Student: The target is thiol reductase thioredoxin: MYWKFIHLELKSMTGIKGVWIRDVMELNEENFDREVIRSKIPVFVFFWASWCTACKRTQEMVKKLDGEYSEKMKIHSLNVDRNFTISERYNIRGVPTFIVFVDGSETKREIGAKSKKQLEEMISEFV

The starting design is an 80-residue minibinder: PMSEEAKEQIYEQMVEFAAELIEEIAEKIANGEEFDEELKELVEDFRRSFERNLRQGVFSPYQAEDLEELKRELLSMLQQ

Structure prediction before any mutation:
């Protein structure tokens, strides 16, 4: 109990109410095959979790990338705690994780927080 | 394989996430507001993430005890 009060008071309060990726399609067990495996263009997937603080900033970067690349690449997100089977299939061990799929196959993976420029470099290889 | 630093960061982020959820729930209780579906889903996200990381050996025994207590507090507060 004591550590809870000290920890809460020492931490800067960041709101949990952010705009989570509403303009980027969320993947789940029902749409993953159609949107990723059977896609005819490359697919960039942002793997995230609700507890992940770095994912909040990354969300804004991914939203911008979607606006810039939407005709050449699908840009989607997937919550790892809501999609356990898919997360295990691709061995997602940390968030954020970024995977590019080409013809339904994982082609490139980046783990951990990245700058917008680093994500652009990752995407540009496939467009 | 996850490094010890990465495991510690997951613990710290999950504690911070739970603390923010507790504050949000407490504020709604104090204001007589109902819990919206997104808040309930975020609490469930915490629960799922705790159980997954616990099974994967991410937390020390002391860290797991802390997160279990936070989980119980969150679930208890939602039943107010």
């Amino acid at each position: 109990m004591y550590w809870k009060f000290i920890h809460l008071e020492l931490k800067s309060m960041t709101g949990i109410k952010g705009v989570w990726i509403r303009d980027v399609m969320e993947l789940n067990e029902e749409n993953f095959d159609r949107e990723v495996i059977r896609s005819k263009i490359p697919v960039f997937v942002f793997f995230w979790a609700s507890w992940c603080t770095a994912c909040k900033r990354t969300q804004e970067m991914v939203k911008k990338l979607d606006g810039e690349y939407s005709e050449k690449m699908k840009i989607h997100s997937l919550n790892v705690d809501r999609n356990f089977t898919i997360s295990e299939r691709y061995n997602i061990r940390g968030v954020p994780t970024f995977i590019v799929f080409v013809d339904g196959s994982e082609t490139k993976r980046e783990i951990g927080a990245k700058s917008k420029k680093q994500l652009e470099e990752m995407i540009s290889e496939f467009v | 394989p996850m490094s010890e630093e990465a495991k510690e960061q997951i613990y710290e982020q999950m504690v911070e996430f739970a603390a923010e959820l507790i504050e949000e729930i407490a504020e709604k209780i104090a204001n007589g507001e109902e819990f919206d579906e997104e808040l309930k889903e975020l609490v469930e996200d915490f629960r799922r993430s705790f159980e997954r990381n616990l099974r994967q050996g991410v937390f020390s025994p002391y860290q797991a005890e802390d997160l279990e207590e936070l989980k119980r507090e969150l679930l208890s507060m939602l039943q107010q």

How does it sit?

Tutor: All structures and outcomes here are predictions, not experimental measurements. On the binder's first helix, I10, Q13, M14 and F17 gather around target W51. On its second, E41, D45, R48, S49 and R52 meet target S50, W51, D81, R82 and F84. Each step is compared with the reference, the best design so far.

Student: Binder E41 and D45 form salt bridges with target R82, and D45 hydrogen-bonds to target S50. Does E41P/D45Q make a better binder?

Tutor: It is predicted to be far poorer, with no reliable placement on the target. Proline may disrupt the helix, and both negative charges go, but the mutations' effects can't be separated.

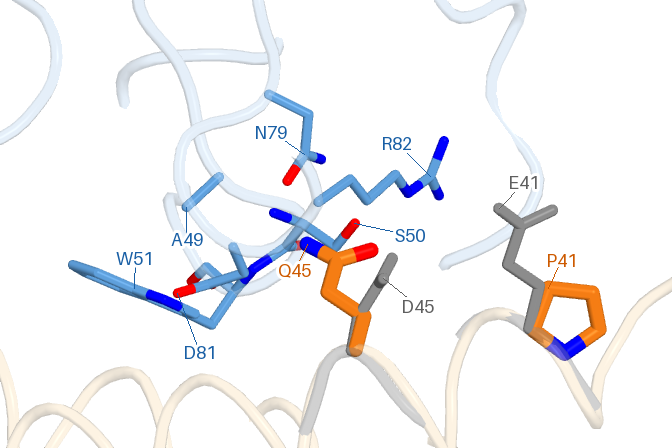
E41P/D45Q laid onto the earlier pose near target S50 and R82, with old side chains gray, new ones orange and target residues blue. The close-ups each come from a single predicted structure, whose polar contacts are dashed; the discussion ignores those that don't recur across predictions.

Student: Binder L21 has no consistent target contact, while R48 rests against target D81. Would L21I/R48Y tighten or loosen the grip?

Tutor: Loosen it greatly, in the prediction, leaving no dependable pose. Tyrosine may fit poorly beside D81, or branched isoleucine may unsettle the first helix.

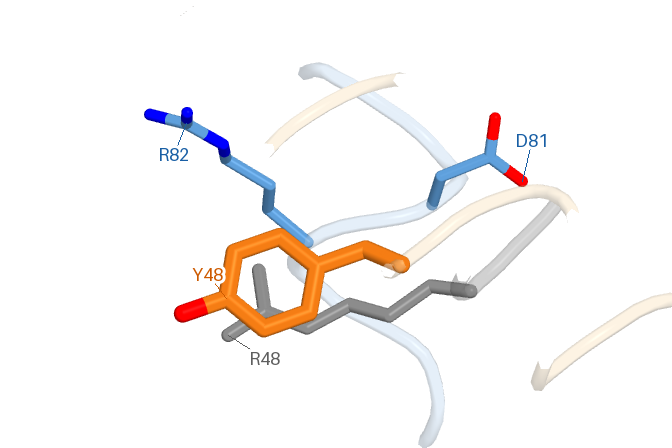
R48Y beside target D81 and R82.

Student: Binder F17 lies against target S50 and W51. What is the expected outcome of F17L?

Tutor: Probably much diminished binding, and no convincing complex emerges. Leucine is still hydrophobic, so the broad aromatic ring seems to matter beside the tryptophan.

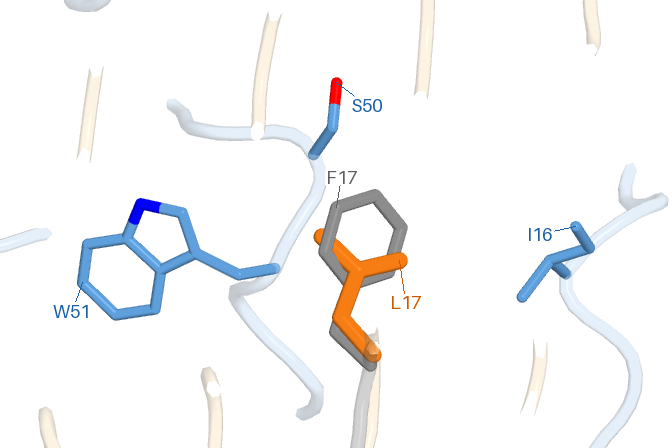
F17L laid onto the earlier pose, with target I16, S50 and W51.

Student: Binder S49 hydrogen-bonds to target W51 and D81. Would S49A be a step backward?

Tutor: No, a predicted step forward, and it becomes the reference. Alanine only grazes those residues, while binder R48 gains a hydrogen bond to D81's backbone. A small, helix-favoring side chain may suit this spot better than a hydroxyl.

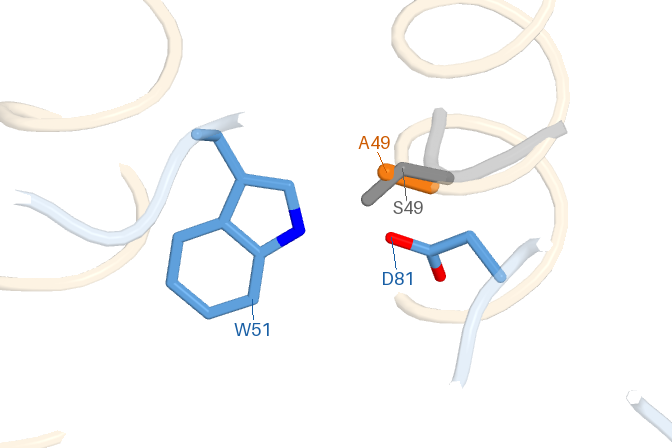
S49A beside target W51 and D81.

Student: Y11, on the binder's first helix, makes no lasting target contact. Is Y11F affinity-enhancing, affinity-reducing or neutral?

Tutor: Neutral, as computed, so it isn't kept. Phenylalanine doesn't engage the target either. Binder R48 loses its new hydrogen bond, suggesting that this bond alone isn't decisive.

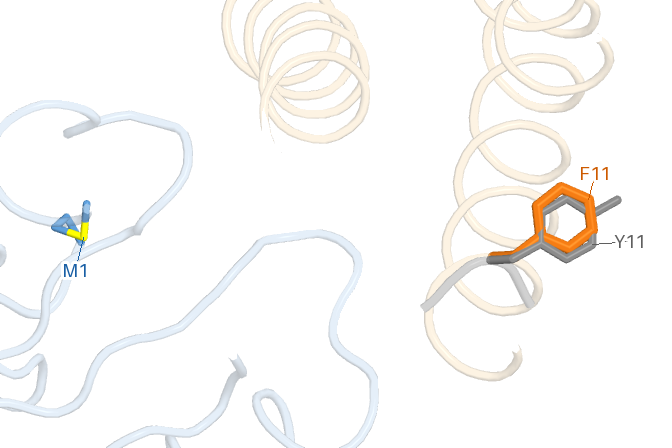
Y11F with target M1.

Student: Binder E41 has its salt bridge with target R82. Is the E41Q version a better binder?

Tutor: Yes, it is predicted to be, and it becomes the reference. Glutamine lies against R82, and binder R48 no longer sits close to that like charge. Relieving the repulsion may outweigh losing the bridge.

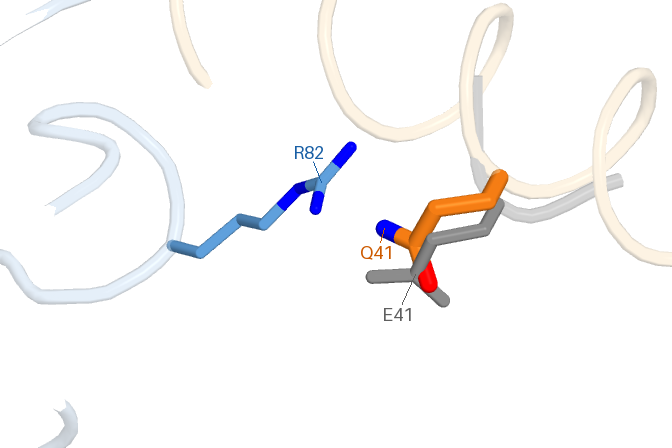
E41Q beside target R82.

Student: Binder R48 hydrogen-bonds to target D81's backbone and touches D81 and F84. Would R48N tighten or loosen the grip?

Tutor: Neither, the prediction suggests, so arginine stays. Asparagine keeps both interactions with D81, the pose shifts, and binder R55 takes up contact with F84. A positive charge seems optional at 48.

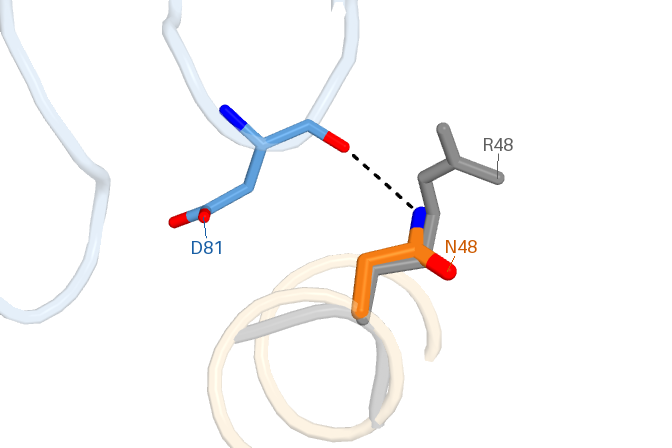
R48N beside target D81, with the old binder laid onto the new pose.

Student: Binder L21 now touches target I16, and binder E38 touches target K17. What should we expect from L21A/E38A?

Tutor: Much weaker predicted binding. Neither alanine holds on to the target, the pose moves, and binder R48 loses its backbone hydrogen bond. Trimming may remove support at this edge or within the binder, though either mutation could be responsible.

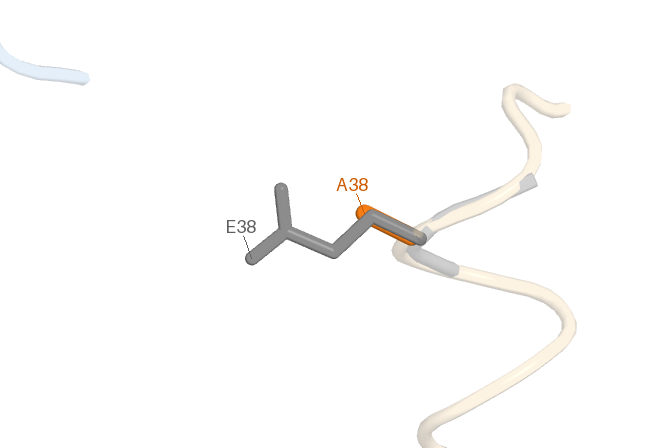
E38A, with the old binder laid onto the new pose and no target residue close enough to draw.

Student: Binder Q56 just brushes target R93. Would Q56N set us back?

Tutor: It is more like standing still in the prediction, so we keep glutamine. Asparagine also only skims R93, and so faint a contact probably contributes little.

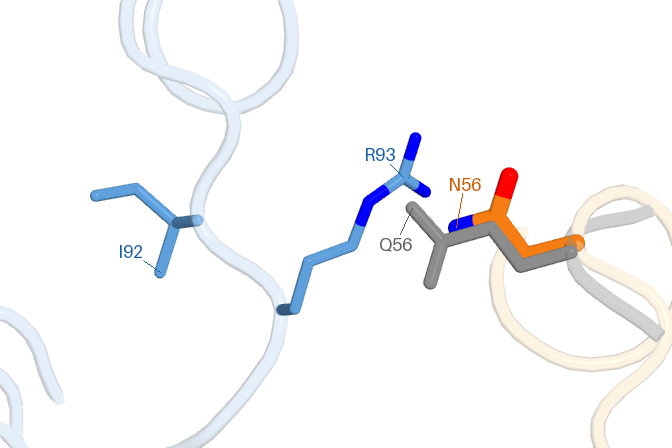
Q56N near target I92 and R93.

Student: E69, on the binder's third helix, has no regular target partner. How would you classify E69Q?

Tutor: As neutral for predicted affinity, leaving the reference unchanged. Glutamine finds no partner either, as fits a position away from the interface.

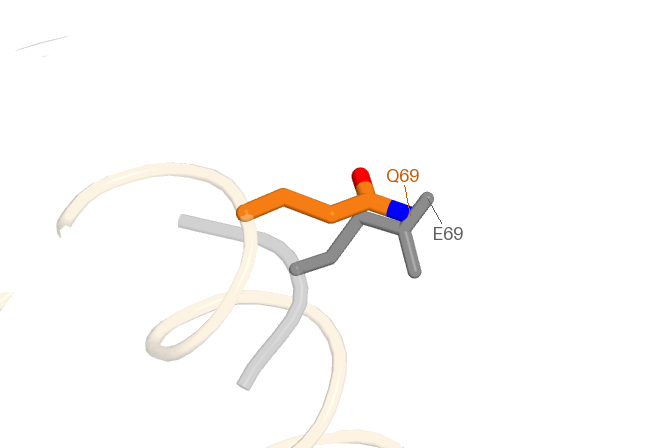
E69Q, with no target residue close enough to draw.

Student: Binder A49 now nestles against target D81. Does A49L give a better binder?

Tutor: No, a far poorer one by prediction, without a trustworthy pose. There is probably too little room for leucine between target W51 and D81.

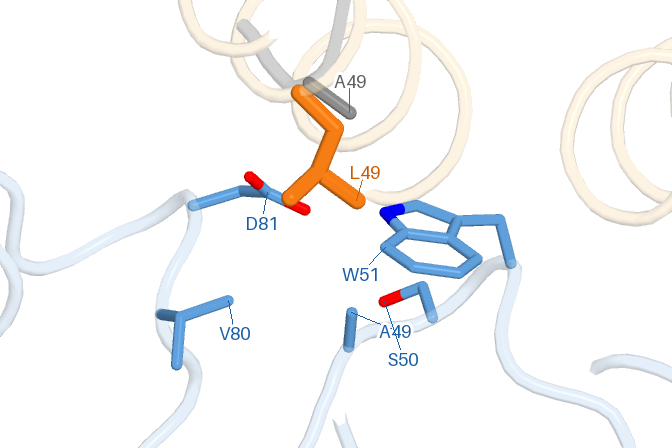
A49L laid onto the earlier pose, near target W51, V80 and D81.

Student: Binder Q13 leans on target W51 and hydrogen-bonds to target T53's backbone. Would Q13L tighten or loosen the hold?

Tutor: It is expected to loosen it sharply. Leucine still touches W51, but its side chain cannot hydrogen-bond, and binder R48's backbone bond also goes. Position 13 apparently needs a polar group for T53.

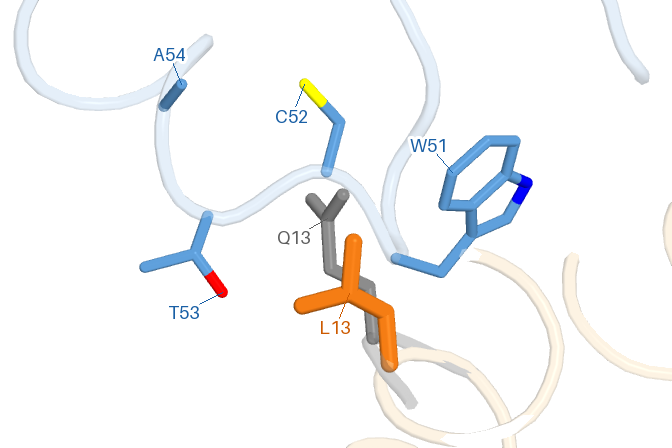
Q13L beside target W51, C52 and T53.

Student: M2, in the binder's opening loop, touches target R93, and Q13 has the contacts just described. What is expected of M2L/Q13D?

Tutor: Probably improved binding, making this the reference. Binder L2 still touches R93. D13 keeps glutamine's contacts and adds a hydrogen bond to T53, while binder A49 settles against W51. Aspartate's acceptor oxygens plausibly suit T53, but neither mutation can claim the credit alone.

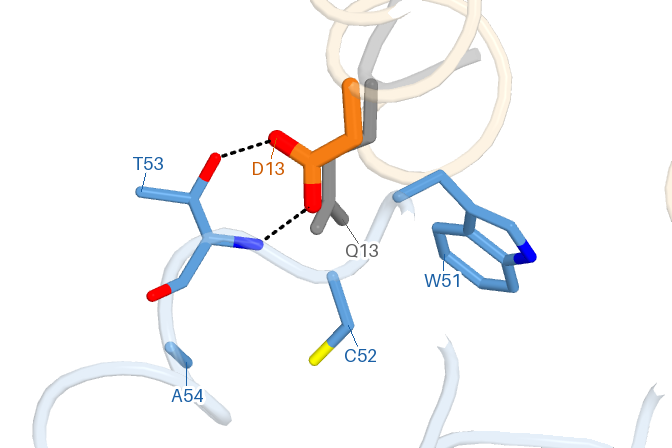
Q13D beside target W51, C52 and T53.

Student: With binder A49 against target W51 and D81, would A49D be a step backward?

Tutor: Yes, predicted binding worsens greatly, and the binder finds no clear placement. Aspartate likely crowds the spot and brings negative charge up against D81.

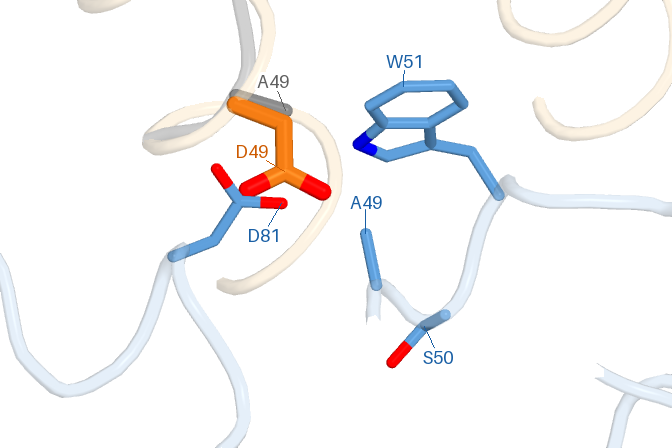
A49D laid onto the earlier pose, near target S50, W51 and D81.

Student: Binder E44 has no stable target contact, and Q56 now rests on target R93. Is E44Q/Q56N enhancing, reducing or neutral?

Tutor: Neutral in the model, and not carried forward. Binder Q44 stays unengaged and N56 hydrogen-bonds to R93, but the pose shifts, taking binder F17, E20 and L21 off target I16. Gain and loss may cancel.

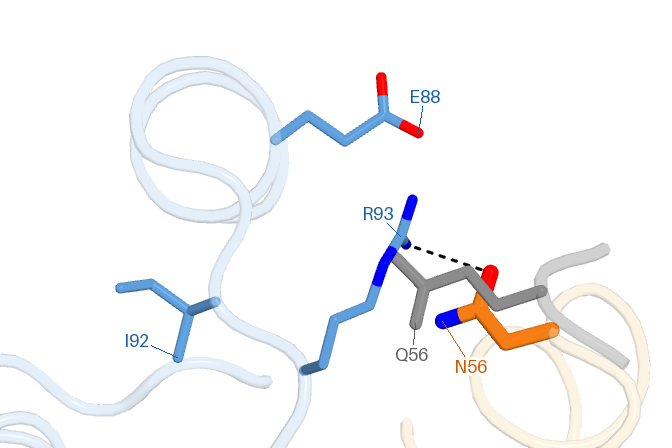
Q56N near target E88, I92 and R93.

Student: Binder R48 still touches target D81 and F84 and bonds to D81's backbone. Does R48N make this reference a better binder?

Tutor: No, they're predicted to be on par, so R48 remains. Asparagine again gives up F84 but keeps D81, apparently the more useful partner.

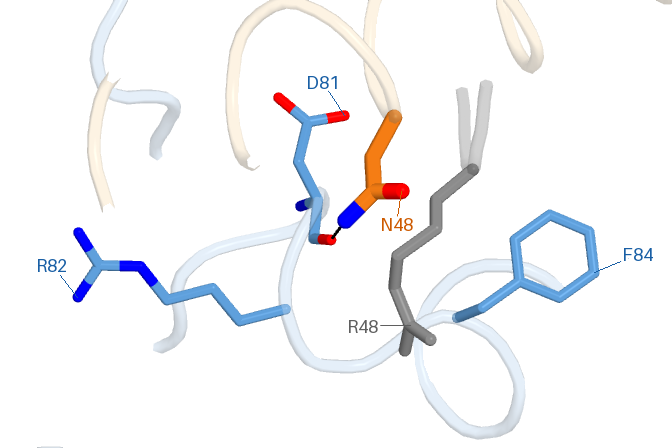
R48N near target D81, R82 and F84.

Student: Binder E20 lies against target I16. Would E20M tighten or loosen the grip?

Tutor: Likely neither, by prediction, so it isn't adopted. Methionine grazes target W3 as the pose shifts. Binder F17 and L21 leave I16, and binder D36 loses its salt bridge with target K17. The contacts don't explain why this costs so little.

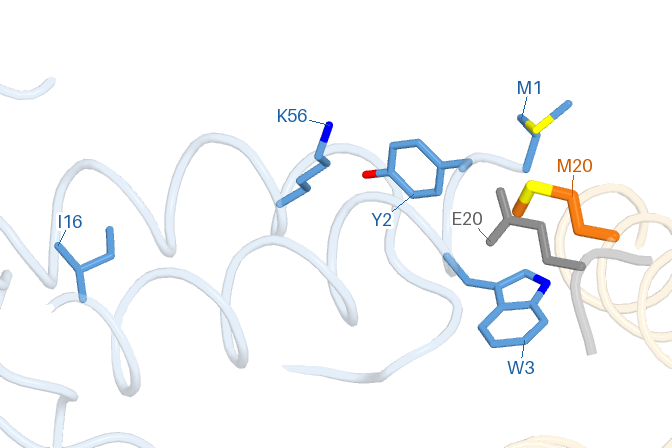
E20M with target W3, I16 and K56.

Student: Which design is best overall, and what does this target want?

Tutor: The best carries M2L/Q13D/E41Q/S49A: PLSEEAKEQIYEDMVEFAAELIEEIAEKIANGEEFDEELKQLVEDFRRAFERNLRQGVFSPYQAEDLEELKRELLSMLQQ

It has a confidently modelled interface and is predicted to bind far better than the start.

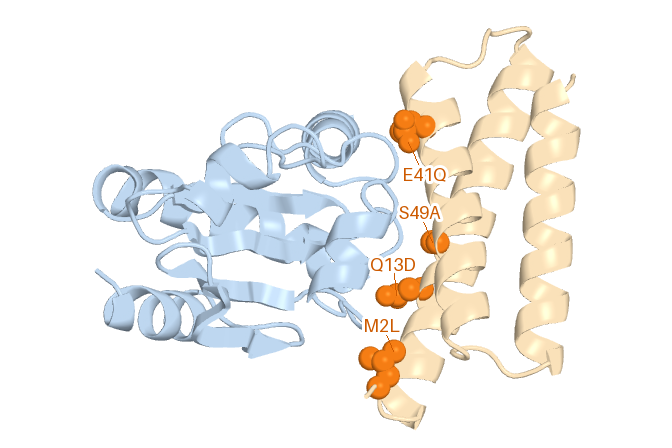
The final complex, with the target pale blue, the binder pale orange and side chains that differ from the start as orange spheres.

Tutor: The predictions favor surrounding target W51 with hydrophobic side chains at binder positions 10, 14 and 17, the last preferably aromatic. Position 13 needs a hydrogen-bond acceptor for target T53, and 49 is best kept as small and uncharged as alanine.

Along the binder's second helix, they favor neutral glutamine at 41 and either arginine or asparagine at 48, bonding to target D81's backbone. The best design also keeps salt bridges from binder D45, R52 and R55 to target R82, D81 and E88 respectively, though none is tested alone. Binder positions 11, 20, 44, 56 and 69 tolerate the mutations tried without gaining from them.

The predictions argue against leucine at 13 or 17, against bulk or negative charge at 49, and against the pairs E41P/D45Q, L21I/R48Y and L21A/E38A.